Designing a minibinder against a MoaD/ThiS family protein

Let's begin with a proline. It sits in a loop of our target, a MoaD/ThiS family protein from Thermoprotei, and presents its rigid ring on a surface of valines and acidic side chains. Facing it is a helical minibinder of 80 residues.

The target: MKVRVKLIRERKDVELEFKGKAKVKDLIHKLGYTVEDVVVLKNGEPLVEDEVLEENAEYVVMPVASGG

The starting binder: SKFKYMKLFARVIYKYSERIGFLSPEDKEFLEDLLSALEDEVEDLEEVKEIFKEIYNAGKGYLEENEREIASAILTRIMQ

A model of the two together, with the target as the first chain:
Amino acid sequence: MKVRVKLIRERKDVELEFKGKAKVKDLIHKLGYTVEDVVVLKNGEPLVEDEVLEENAEYVVMPVASGG
Amino acid sequence: SKFKYMKLFARVIYKYSERIGFLSPEDKEFLEDLLSALEDEVEDLEEVKEIFKEIYNAGKGYLEENEREIASAILTRIMQ
Repeated sequence: MKVRVKLIRERKDVELEFKGKAKVKDLIHKLGYTVEDVVVLKNGEPLVEDEVLEENAEYVVMPVASGG
Repeated sequence: SKFKYMKLFARVIYKYSERIGFLSPEDKEFLEDLLSALEDEVEDLEEVKEIFKEIYNAGKGYLEENEREIASAILTRIMQ
């Protein structure tokens, strides 16, 4: 399974690959974040951590915390 | 379920408020209790929705535009 991820703060796009079914929390952890660090969106809609990722879908990752 | 969106909203608002300090001690305690709760422990989801609307409206003037967009999008999912 492959998905595309737009990292808004870093202004870059990455492609992530998972072995089979994966969830939003798996995407978050693969990027090195915890579920508390970010909000993941699909088509402008926020997703909870248990949502199942869709093959070839695009996700946007936005940090929750502002720089201090 | 809407409970998970409520936990997401609480987490986000709590984080924003740490920088700005717009939450009352009572609202902070409410959000902390919600974040620690199991899904079936929340008795009145409609009351929680109203509290969230009040917290958002009280805090929105202190939030940056991207923070308001995130919080309002989650709140919209809760209210559907």

That proline is P46. The binder's helix 4 lies over it, while helix 1 reaches the target's E36, V48 and V64. Every structure and outcome here comes from computation rather than measurement. Each trial makes one or two swaps in the current lead, the best design so far.

1. The binder with R11Q should bind much less avidly than the current lead, according to the prediction. R11, on helix 1, rests against the target's E36. Glutamine is shorter and neutral, and with it no reliable binding arrangement emerges. This acidic edge may call for a long, positive side chain.

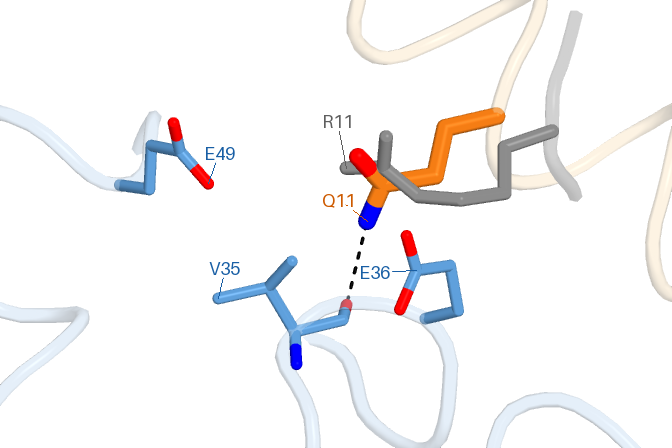
R11Q beside target V35, E36 and E49, with the old side chain gray, the new one orange and target residues blue. These views use one predicted model apiece and draw its polar contacts as dashes; a bond that most other predictions lack is treated as absent in the text.

2. Here's the takeaway for Y5R: predicted binding deteriorates sharply. Y5, also on helix 1, lies against the target's L47 and V48 and hydrogen-bonds to its E51. With arginine, the binder cannot be placed with any certainty. A positive charge seems a poor substitute for the ring, despite the acids nearby.

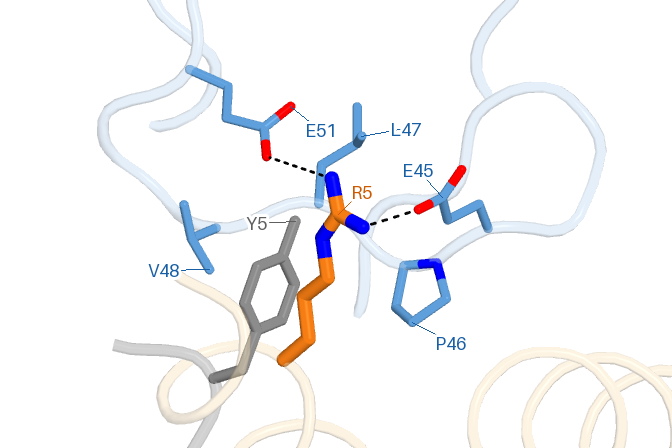
Y5R near target P46, L47, V48 and E51.

3. With I70L and R77M, both on helix 4, the binder is expected to hold the target more firmly. L70 keeps contact with target V39 but lets go of M62. M77 gives up a salt bridge to target E45 and instead lies against E45 and P46. Elsewhere, binder L8 settles onto target V39, and binder Y5 loses its bond to target E51. Nonpolar packing may suit this patch, though we can't divide the credit. Both swaps go forward.

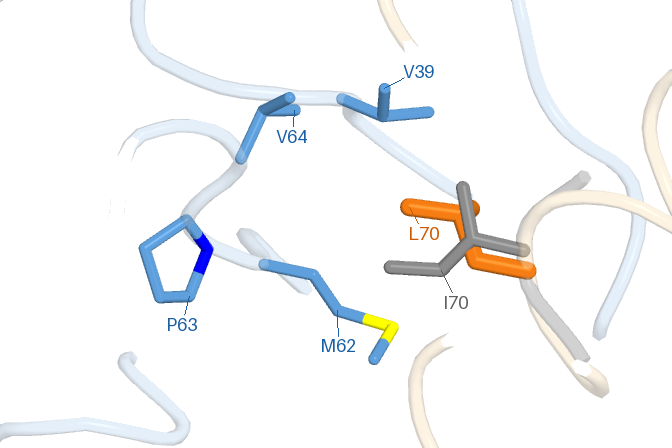
I70L beside target V39, M62, P63 and V64.

4. Incorporating K4R is predicted to reduce affinity greatly. K4, on helix 1, leans on target V48 and forms a salt bridge with D50. Arginine keeps the first contact and loses the second. The binder shifts, and its Y5 loses a hydrogen bond to the backbone of target P46. Since the charge is unchanged, geometry is the likely problem.

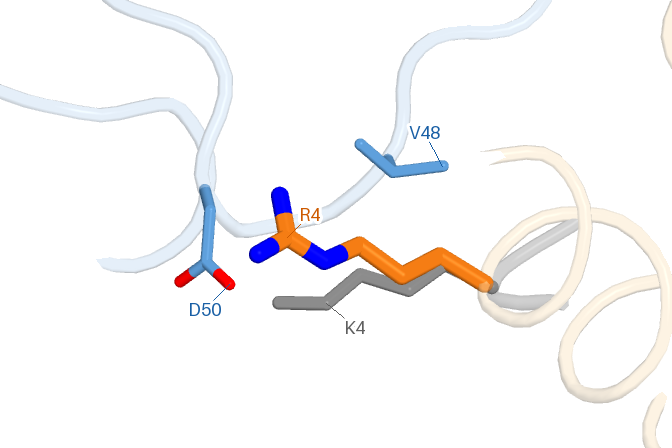
K4R with target V48 and D50.

5. Put simply, F52L makes the modelled binder stick more tightly. Neither residue at this helix 3 position makes lasting contact with the target, and binder L8 loses its packing against target V39. The contacts don't explain the gain; perhaps the helices fit together differently. We keep F52L.

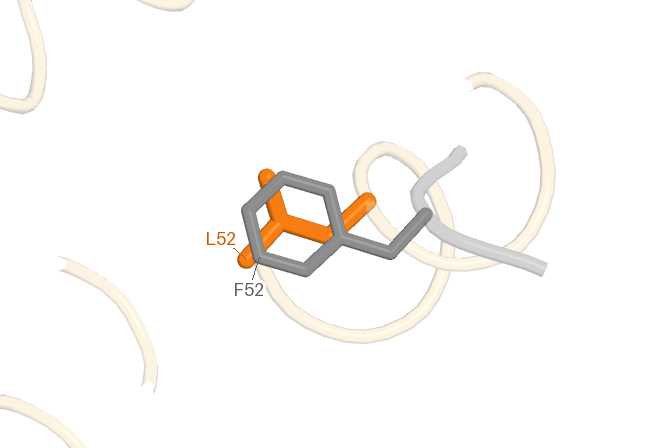
F52L, with no target residue near enough to draw.

6. Relative to the current lead, L70N makes the computed interaction far weaker. Leucine covers V39, on a target strand, whereas asparagine leaves the binder with no convincing placement. A polar amide probably pays for shedding water against a valine side chain that offers no hydrogen bond in return.

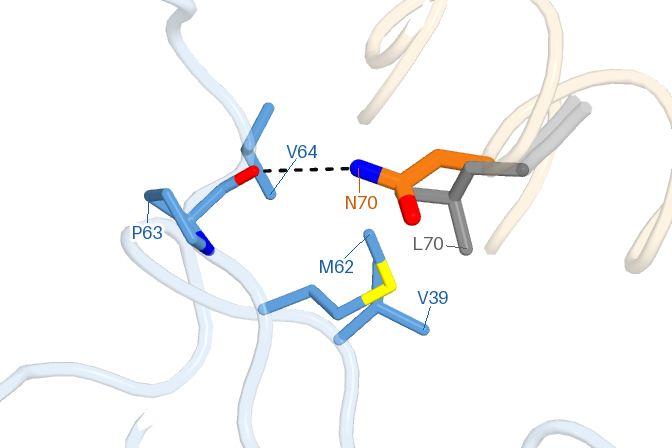
L70N facing target V39, M62, P63 and V64.

7. The binder with Y5R and M77R is predicted to bind far less avidly than the current lead. Y5 bonds to the backbone of target P46 and packs against V48; R5 only grazes V48. R77 regains the salt bridge to target E45 but lacks methionine's contact with P46. That bridge apparently cannot offset the losses, and Y5R has already fared badly alone.

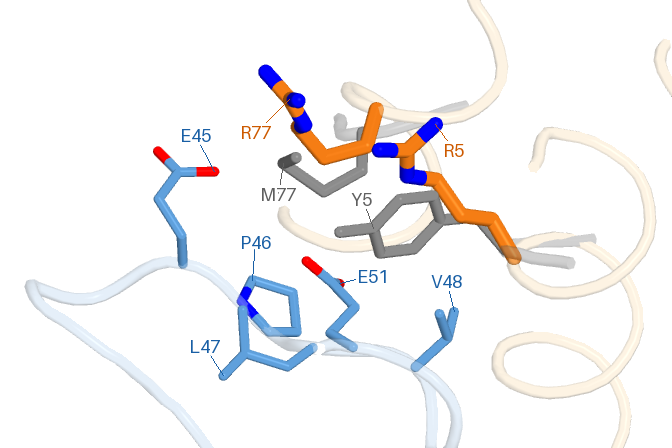
Y5R and M77R around target E45, P46 and V48.

8. The takeaway for Y16Q: predicted binding improves greatly. On helix 1, tyrosine simply rests on target V64. Glutamine keeps that contact and adds a hydrogen bond to the V64 backbone. Binder Y5 gains packing against target P46, while binder E67 gains contact with target A65 and a bond to the S66 backbone. The slimmer, flexible amide plausibly lets both helices seat better. Y16Q joins the current lead.

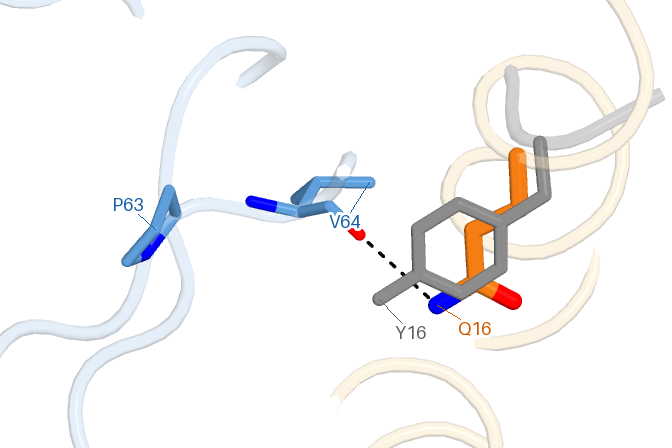
Y16Q next to target P63 and V64.

9. With Y5A, the modelled binder holds the target less firmly. Tyrosine packs against target P46 and V48 and bonds to the P46 backbone; alanine merely brushes V48. A methyl group has neither the ring's reach nor its hydroxyl, which probably accounts for the drop.

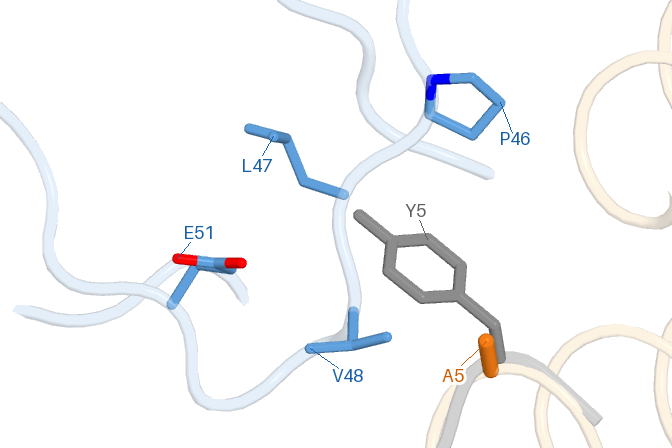
Y5A near target P46, L47, V48 and E51.

10. Incorporating Q16R and E64D is expected to reduce affinity steeply. Binder Q16 touches target V64 and bonds to its backbone, while binder E64, in a loop, only skims target S66. The variant has no dependable docked position. Losing the glutamine is the natural suspect, but neither swap is tested alone.

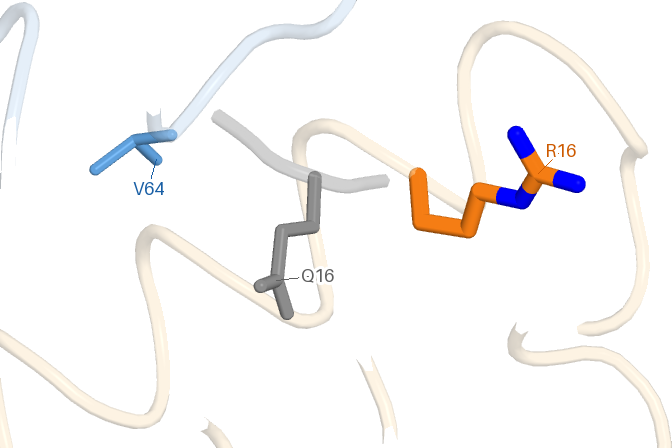
Q16R beside target V64.

11. Put simply, L8F makes the binder stick far less tightly in the prediction. L8, on helix 1, makes only glancing contact with target V39, L47 and V48. You might see room to fill, yet with phenylalanine the modelled complex becomes uncertain. The space may be too tight for a rigid ring.

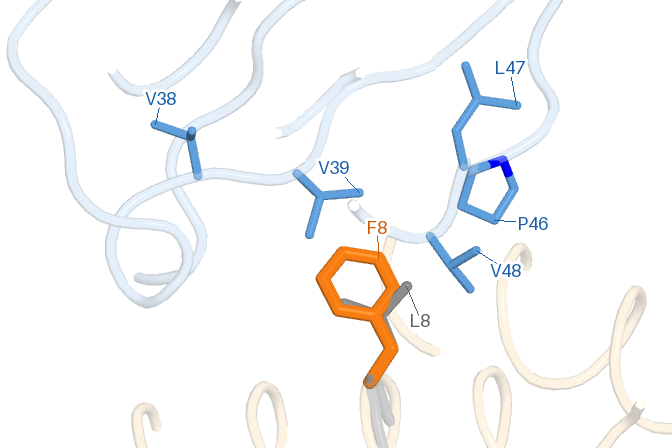
L8F, overlaid on the earlier design's pose, near target V39, L47 and V48.

12. Relative to the current lead, L8Y with N66H makes the predicted interaction much weaker. Binder L8 lightly meets that same patch, and binder N66, on helix 4, just reaches target M62. Again no trustworthy arrangement appears. This fits a dislike of rings at position 8, although the histidine may contribute.

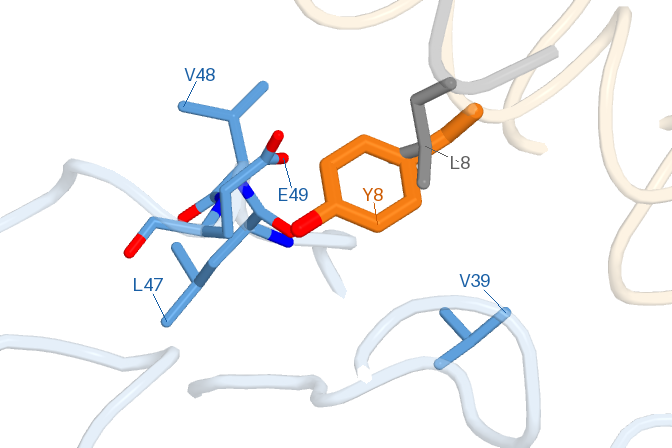
L8Y among target V39, L47, V48 and E49.

13. The binder with A73S should, by prediction, bind about as avidly as the current lead. Alanine and serine both sit against target P46 from helix 4. Serine is apparently small enough to fit, but its hydroxyl finds no new partner on the target. We stay with alanine.

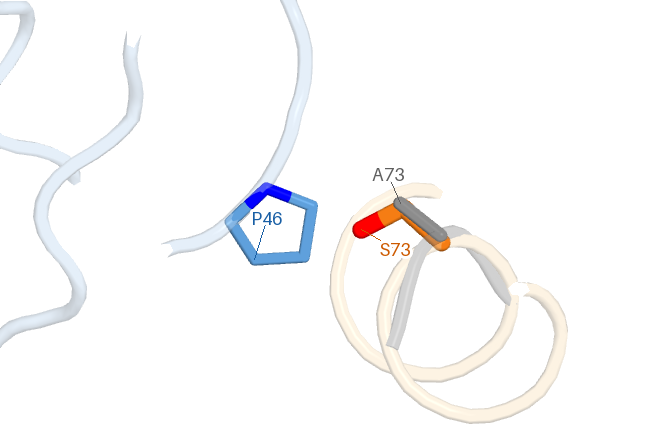
A73S against target P46.

14. Here's the takeaway for K15E with E67D: computed binding deteriorates badly. K15, on helix 1, lies along target V64; E67, on helix 4, touches target A65 and bonds to the S66 backbone. The variant cannot be docked reliably. A new negative charge near target E36 and D37 could be repelled, and the shorter aspartate may matter too.

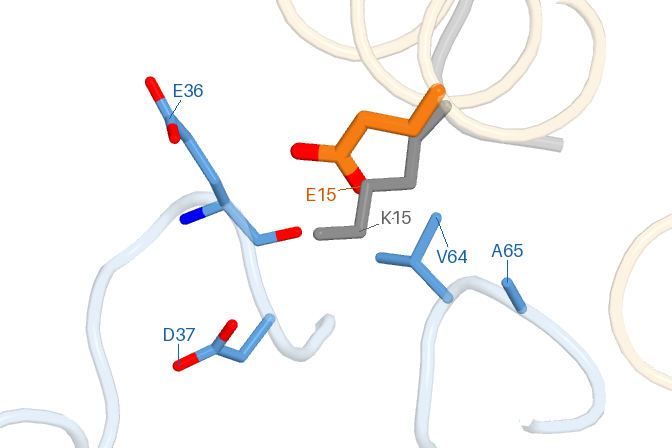
K15E, overlaid on the earlier design's pose, near target E36, D37, V64 and A65.

15. With K15F, the binder is predicted to hold the target less firmly. Phenylalanine keeps the contact with target V64 and adds one with A65, so packing alone doesn't explain the result. Lysine's positive charge may be useful near the target's acids, a reading that also fits the previous trial.

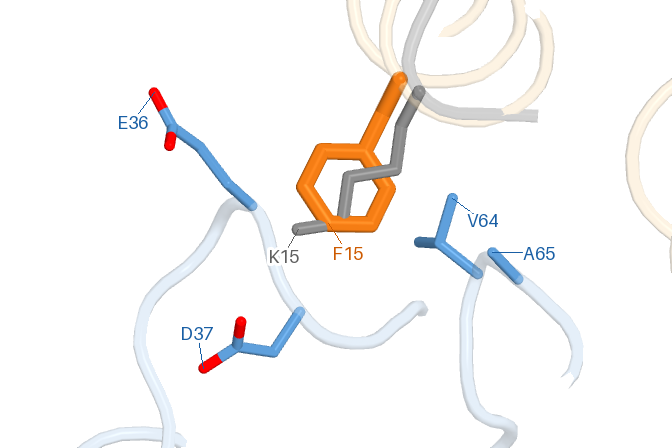
K15F with target E36, D37, V64 and A65.

16. Incorporating L8P and R11P is expected to reduce affinity drastically. In the current lead, R11 packs against target V35 and E36, bonds to the V35 backbone and forms a salt bridge with E49, while binder L8 touches the target only lightly. The variant finds no clear binding position. Proline lacks the backbone hydrogen a helix needs, so the pair probably distorts helix 1 besides removing the arginine.

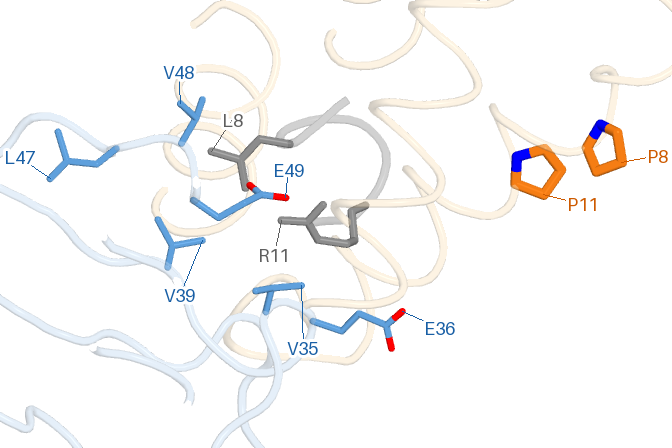
R11P and L8P, overlaid on the earlier design's pose, near target V35, E36, V39 and E49.

17. Put simply, E67D with A73Y makes the modelled binder stick much less tightly. D67 keeps glutamate's contacts and adds packing and a hydrogen bond with target S66. Y73 stays on target P46, and also touches G44 and bonds to its backbone. But over on helix 1, K4 trades target D50 for E51, and Y5 bonds to target E45 while losing its P46 bond and V48 packing. The bulky new tyrosine may push helix 1 out of position, though either swap could be responsible.

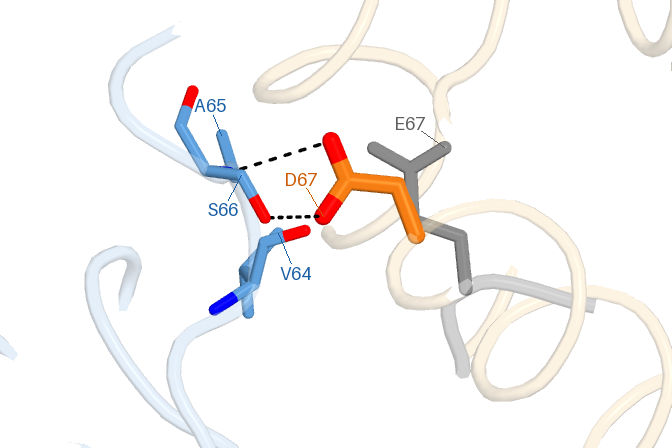
E67D beside target V64, A65 and S66.

18. Relative to the current lead, K4W makes the predicted interaction weaker. Lysine packs against target V48 and pairs with D50. Tryptophan cannot form that salt bridge and, for all its size, hardly meets V48. As with arginine, losing D50 is a likely cost.

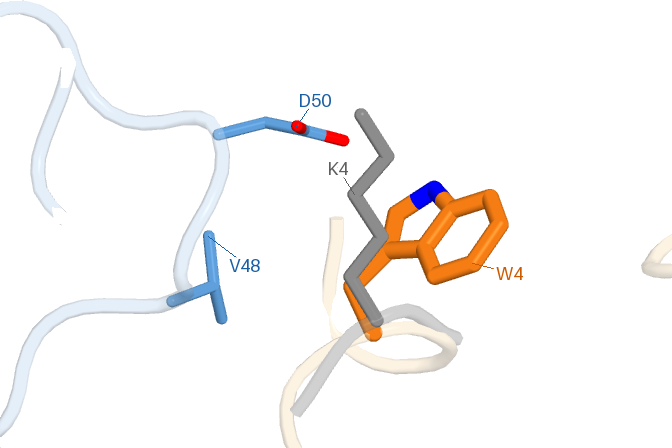
K4W near target V48 and D50.

19. The binder with V12Y is expected to bind far less avidly than the current lead. V12, on helix 1, rests on target V64. Tyrosine reaches target V39 as well, and binder L70 picks up target L41. However, binder Y5, Q16 and E67 lose their packing against target P46, V64 and A65, respectively. The large ring may act as a wedge.

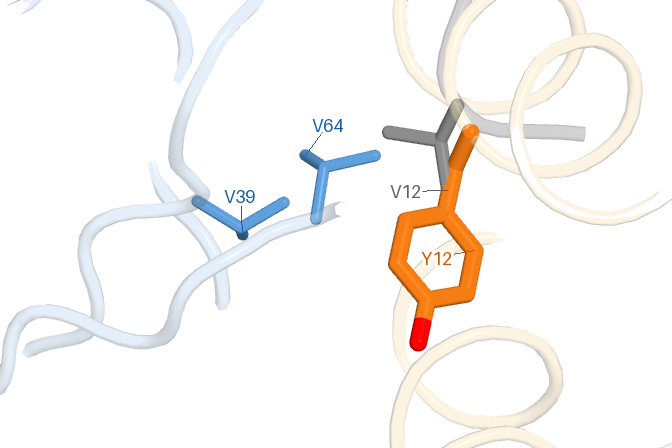
V12Y with target V39 and V64.

The best design overall is therefore the one from trial 8. It carries Y16Q, F52L, I70L and R77M, is predicted to bind far better than the starting binder, and has a confidently modelled interface.

The final binder: SKFKYMKLFARVIYKQSERIGFLSPEDKEFLEDLLSALEDEVEDLEEVKEILKEIYNAGKGYLEENERELASAILTMIMQ

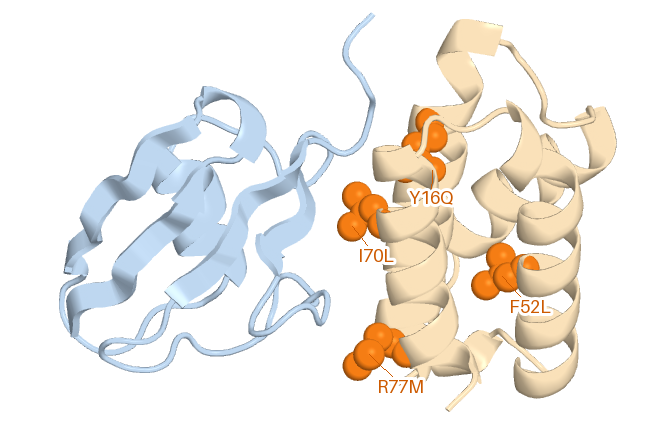
The whole final complex, with the target pale blue, the binder pale orange and the side chains that differ from the start as orange spheres.

So what does this target want? On helix 1, the predictions favor lysine at 4 for target V48 and D50, tyrosine at 5 for target P46 and V48, and arginine at 11 for target V35, E36 and E49. Around target V64, they favor a compact valine at 12, lysine at 15 and, above all, glutamine at 16 to bond with the backbone.

On helix 4, they favor glutamate at 67 near target A65 and S66, a nonpolar side chain at 70 over target V39, and a cover for target P46 made of I74, M77 and a small residue at 73. Away from the interface, they prefer leucine to phenylalanine at binder position 52, for reasons the contacts leave open.

They argue against rings at binder positions 8 and 12, a polar amide at 70, prolines within helix 1, and giving up the positive charges at 4, 11 and 15. And when a larger side chain adds contacts, check what the rest of the interface loses.